Mutating a minibinder against a chorismate mutase domain

The binder covers a mostly helical surface near the N-terminus of a chorismate mutase domain-containing protein from Methanosarcinaceae, where a hydrophobic stripe runs between charged side chains.

Target: MPTGMLETTREKIRLIDREIIELIEVRTNLAGEILSSKKEMGKPIIDEDQIQSVLDRASGLAVEKGLDVHSVHQIFEILIQMSIDKQNEYSGKSKY

Starting binder, 91 residues: SEEEEEYRNTLDLLEFALELYQARHKRVVVMAKDPGMRPLARKMFKSSLAEVEELLEDVEELEGKFPGREAVKKLKKEVKELIEKIKEQLQ

On the target, L15, I16, L23, V26 and L30 form the stripe, bordered by K12, R18, E19, E22, E25 and E33. The binder meets it with helices 1 and 2. All structures and binding outcomes here are computed, not measured. Each mutant is made from the incumbent, the best design so far.

F16→I/R27→K/L40→M changes binder residues that touch target K12 and I16, E19 and L23, and E25 and V26, respectively. The predicted verdict is strongly detrimental. No reliable pose emerges, so the damage cannot be assigned to one mutation.

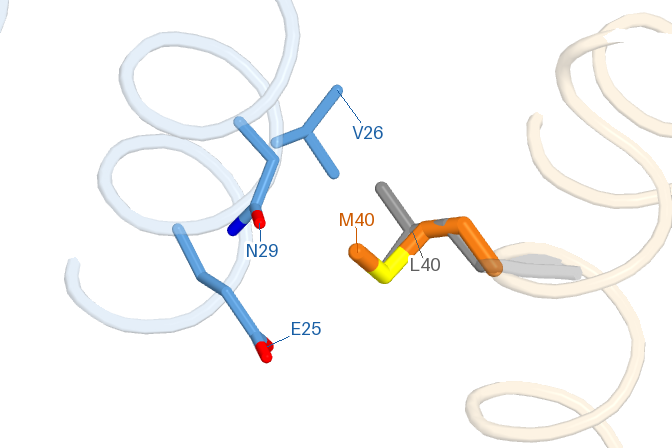
L40→M overlaid on the incumbent's pose, with the old side chain gray, the new one orange and target E25, V26 and N29 blue. Here and below, any dashes link polar atoms that lie close in one sampled model; the description keeps to bonds found in a majority of the models.

D12→W/F16→A/G36→R replaces a salt bridge to target K12, the ring against K12 and I16, and a glycine grazing E33. For predicted binding, this is very harmful. The placement is uncertain, plausibly because target K12 loses two partners together.

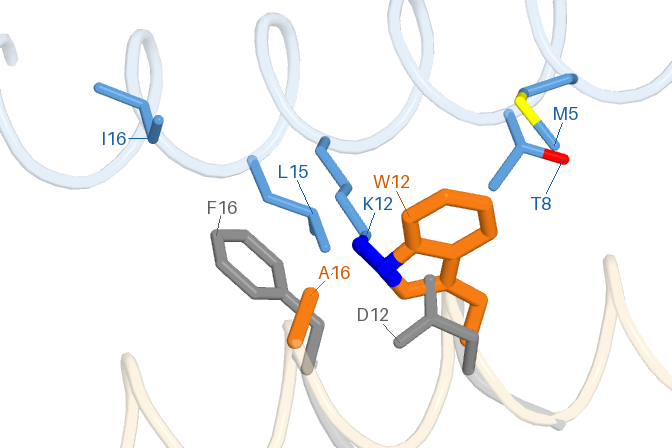
D12→W/F16→A beside target T8, K12, L15 and I16.

N9→S/L13→Q/M31→F/L40→I alters a light contact near target M5, a leucine against P2, E11 and K12, and two residues on V26. Compared with the incumbent, it produces much looser predicted binding, with no dependable geometry. A polar amide may be poorly suited to binder position 13.

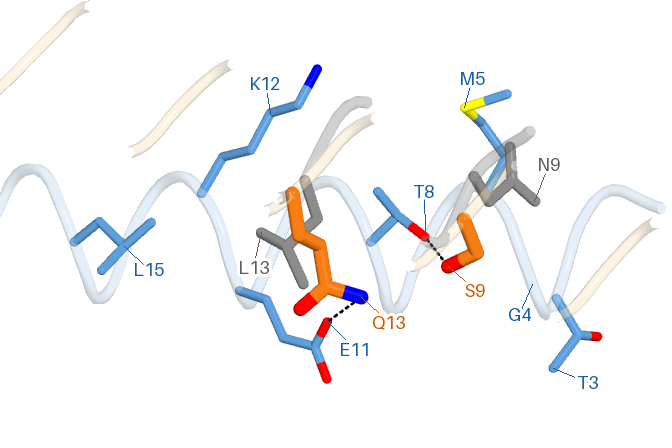
L13→Q and N9→S near target M5, T8, E11 and K12.

E6→V/L13→V/F16→R/L40→M changes contacts with target T3, the patch around K12, and E25 and V26. Relative to the incumbent, it makes a far poorer binder in the model. The complex is unresolved, though arginine beside target K12 could bring repulsion.

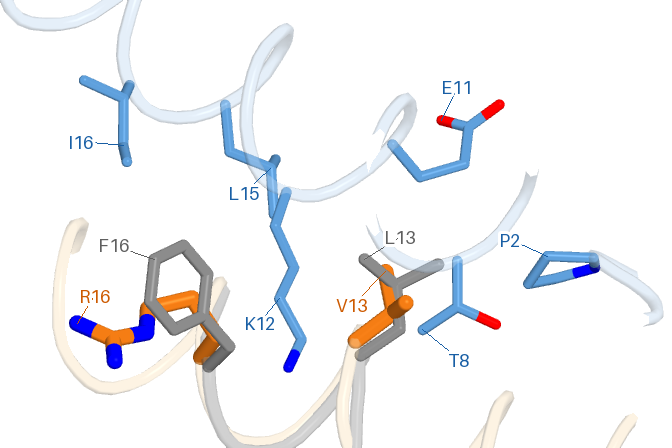
L13→V and F16→R near target E11, K12, L15 and I16.

N9→K/F16→E puts charges in place of the asparagine skimming target M5 and the ring on K12 and I16. The computed verdict is severely detrimental, without a trustworthy pose. Glutamate might pair with target K12, but probably cannot replace hydrophobic packing.

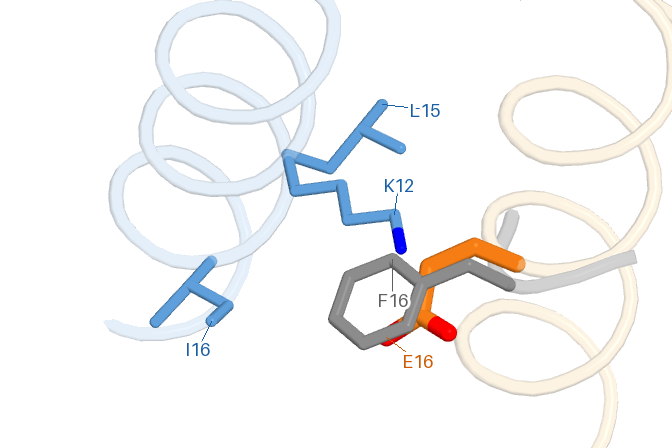
F16→E beside target K12, L15 and I16.

N9→Y/L20→Y/M37→H/E61→I changes that same asparagine, a leucine on target L15, I16 and E19, and contacts with L30 and M1. The set is predicted to harm binding greatly. No clear arrangement remains to inspect; tyrosine may fit the leucine's site badly.

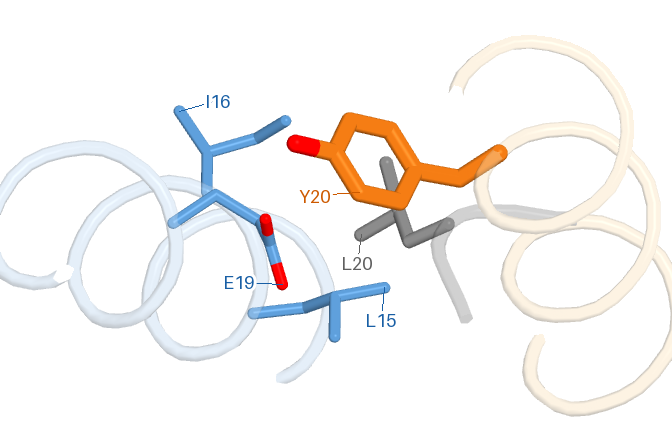
L20→Y beside target L15, I16 and E19.

D12→E/L20→V/R24→F shortens that leucine and alters the salt bridges to target K12 and E19. Modelled binding is much looser than the incumbent's, and the docking is unsettled. Reduced packing and a lost charge pair are both plausible causes.

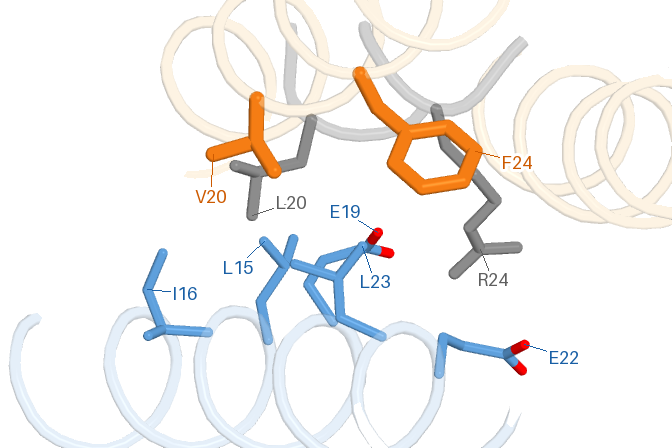
L20→V and R24→F near target L15, I16, E19 and E22.

F16→W/K43→N/E51→S/E61→I enlarges the ring on target K12 and I16, and replaces a bridge to E25, an acid near E22 and a contact with M1. This makes a far poorer predicted binder. Without a credible pose, crowding by tryptophan cannot be separated from loss of the bridge.

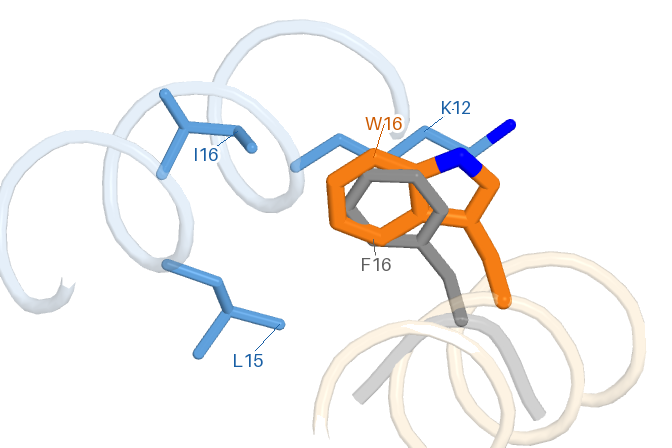
F16→W beside target K12, L15 and I16.

L20→A/L62→I changes the leucine on target L15, I16 and E19 and another on M1. The prediction comes back strongly detrimental, leaving the contacts undefined. Alanine is the likelier cause, since it removes most of a side chain lying on the stripe.

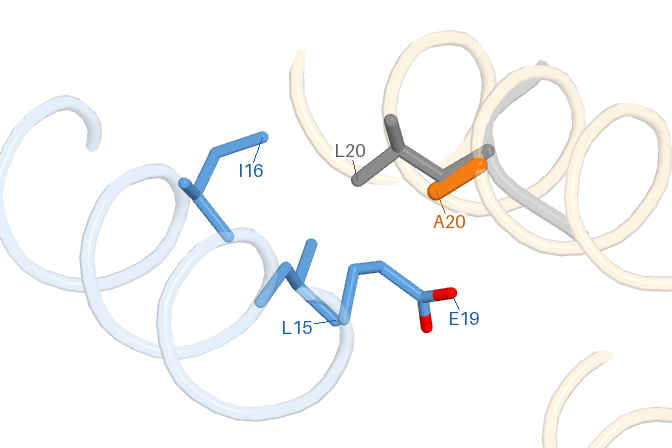
L20→A beside target L15, I16 and E19.

A17→K/Y21→L/M37→R/L62→F changes residues touching target L15, the edge of R18, L30 and M1, respectively. For predicted binding, it is harmful. Binder K17 still meets target L15, and binder R37 keeps target L30 while bridging to E33. However, binder L21 has no steady contact and F62 only grazes the target, while contacts with target P2, T3 and I16 are lost elsewhere. These losses seem to outweigh the new bridge.

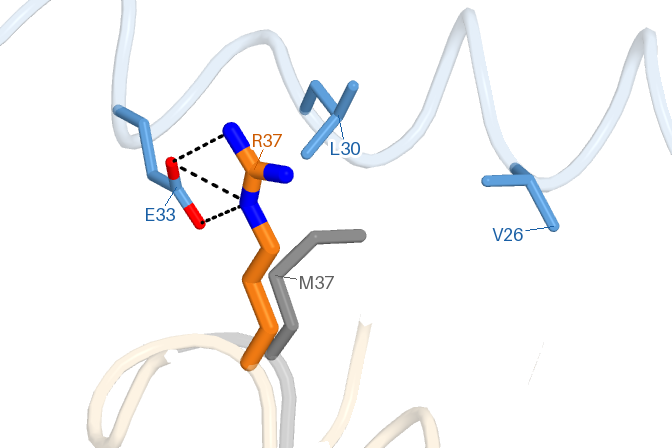
M37→R beside target V26, L30 and E33.

D34→K/K43→N reverses a loop charge near target E33 and removes the bridge to E25. Against the incumbent, it gives much looser computed binding and no reliable placement. Lysine should suit target E33, so the lost bridge is suspect, although a disturbed loop is also possible.

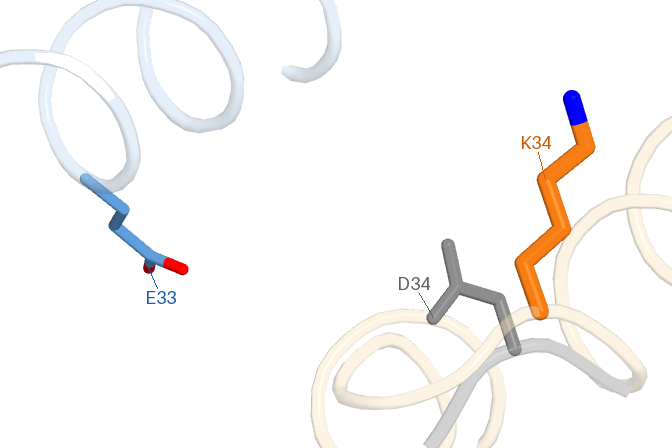
D34→K near target E33.

F16→V/A17→L shrinks the residue on target K12 and I16 and enlarges the one on L15. The mutant is expected to be a far poorer binder. Its pose is indeterminate; bulk added next door apparently does not substitute for the ring.

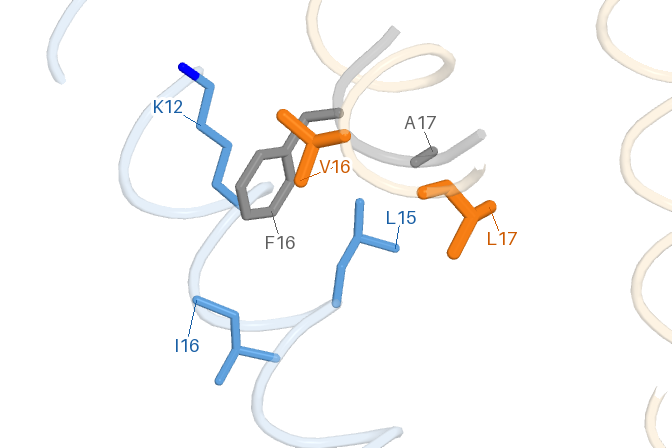
F16→V/A17→L beside target K12, L15 and I16.

D12→L/R24→E/L40→N replaces bridges to target K12 and E19 and a leucine against E25 and V26. The predicted verdict is heavily detrimental. No convincing complex forms, perhaps because two charge pairs vanish while an acid arrives at an acidic patch.

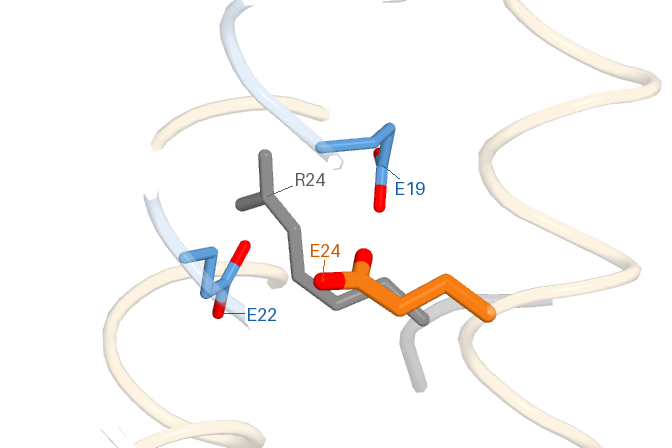
R24→E near target E19 and E22.

R24→E/R27→Y/K43→R changes both arginines paired with target E19 and the lysine paired with E25. For modelled binding, this is harmful. Binder E24 now sits near target E19 and E22, binder Y27 keeps only the packing on target L23, and binder R43 preserves its bridge. Binder E51 gains contact with target R18, while binder A17 leaves target L15. Trading attraction for repulsion around target E19 probably explains the decline.

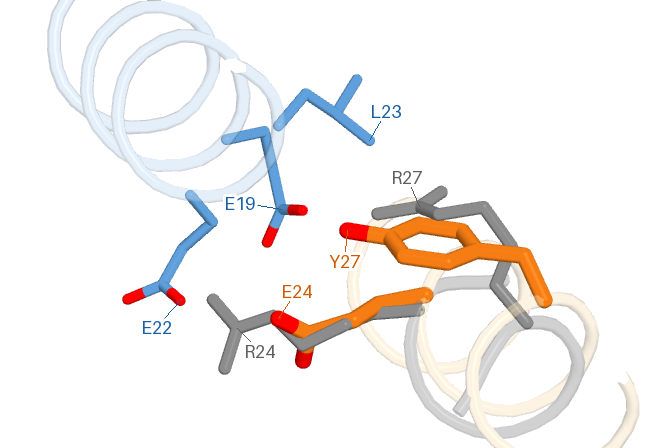
R24→E/R27→Y beside target E19, E22 and L23.

T10→S/L40→M/K65→R changes a threonine that touches target M1 and hydrogen-bonds to the P2 backbone, the leucine on E25 and V26, and a lysine with no lasting contact. Compared with the incumbent, it produces tighter predicted binding, and all three mutations are carried forward. Binder M40 lies on target V26 and N29, binder S10 and R65 make no steady contact, and binder D34 is no longer close to target E33. Methionine's flexible reach may help, but it is not isolated, and it did not rescue the earlier mutants lacking binder F16.

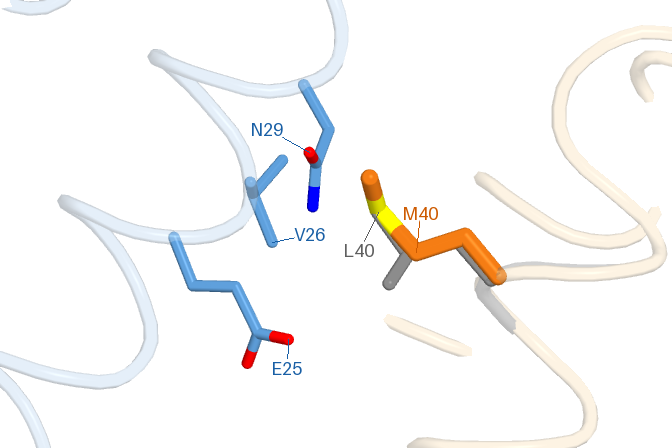
L40→M beside target E25, V26 and N29.

L13→Q/Y21→R/K43→Y replaces packing on target E11 and K12, a glancing contact around R18, and the bridge to E25. Relative to the new incumbent, it makes a far poorer predicted binder. The contacts cannot be read, but losing both a hydrophobic side chain and a charge pair is a plausible reason.

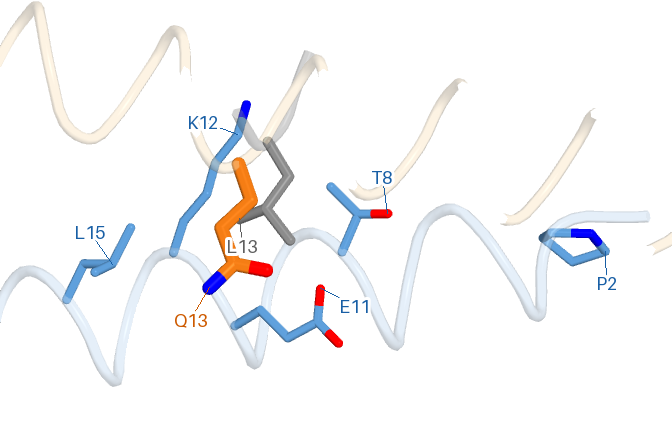
L13→Q near target P2, E11, K12 and L15.

E6→M/N9→L/L14→Y/M44→S changes two binder residues currently without stable contacts, E6 and L14, plus the asparagine brushing target G4, M5 and T8 and a methionine on E22 and V26. The computed verdict is beneficial, and this mutant becomes the incumbent. Binder L9 rests against target G4 and M5, while binder M6 and Y14 find no steady partner and S44 only skims target E22. Binder E51 also loses an unfavorable approach to target E19. The leucine's added packing is a likely contributor, though the four mutations are not separated.

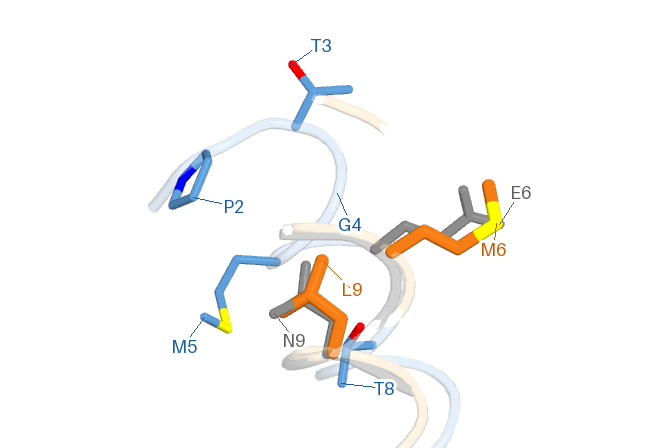
N9→L and E6→M near target P2, T3, G4, M5 and T8.

L9→Y/A17→I/R24→Y/K43→R alters packing on target G4, M5 and L15 and the bridges to E19 and E25. It is very harmful to predicted binding, and yields no secure pose. Crowding along helix 1 or the missing arginine could be responsible.

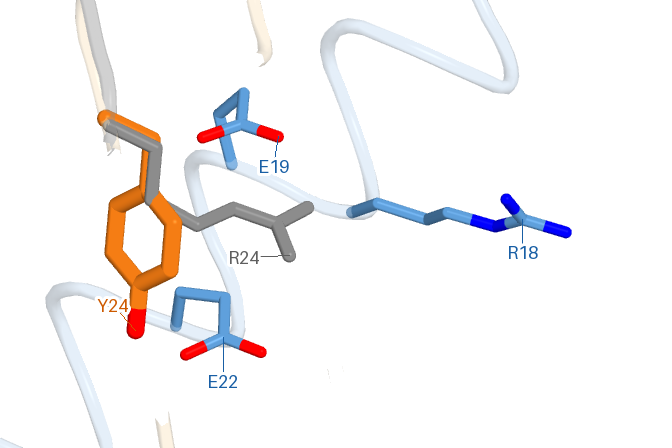
R24→Y overlaid on the incumbent's pose, near target R18, E19 and E22.

D34→N/M37→R neutralizes a loop acid that now lacks a steady contact and replaces the methionine on target L30. Modelled binding is tighter than the incumbent's, and both mutations are kept. Binder N34 stays unengaged, while R37 retains the packing on target L30 and adds a salt bridge to E33. Arginine seems to suit the stripe's edge, with its aliphatic stem on the leucine and its charged tip at the acid. The same bridge appeared in an earlier, poorer mutant, whose other mutations may have masked a benefit.

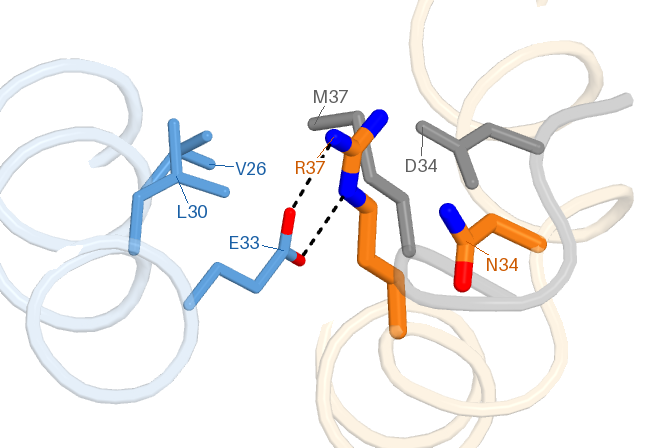
D34→N/M37→R beside target V26, L30 and E33.

This incumbent is the best design overall, with a confidently modelled interface and far better predicted binding than the start. It carries E6→M/N9→L/T10→S/L14→Y/D34→N/M37→R/L40→M/M44→S/K65→R.

Final binder: SEEEEMYRLSLDLYEFALELYQARHKRVVVMAKNPGRRPMARKSFKSSLAEVEELLEDVEELEGRFPGREAVKKLKKEVKELIEKIKEQLQ

In the final model, binder M6, S10, E61 and R65 gather around target M1. Binder S44 hydrogen-bonds to target E22, and binder Y21 and E51 engage target R18, although E51 remains near the like charge of target E22.

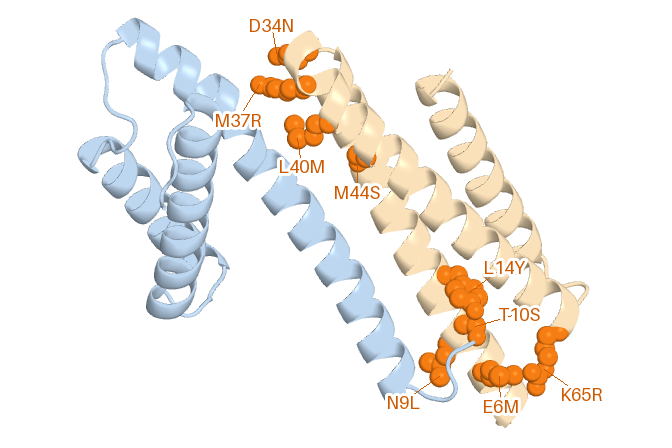
The whole final complex, with the target pale blue, the binder pale orange and side chains that differ from the start as orange spheres.

The predictions favor a binder that lays hydrophobic L13, F16 and L20 over target K12, L15 and I16, with a small residue at binder position 17. Around that core they favor complementary charges: binder D12 for target K12, binder R24 and R27 for target E19, and a basic residue at binder position 43 for target E25. Gains come with changes at the ends of the site, including leucine at binder position 9, methionine at 40 and arginine at 37. The predictions argue against resizing the core side chains or making them polar, removing the salt bridges, and placing an acid at binder position 24. Because every mutant combines mutations, each single-position preference remains an inference.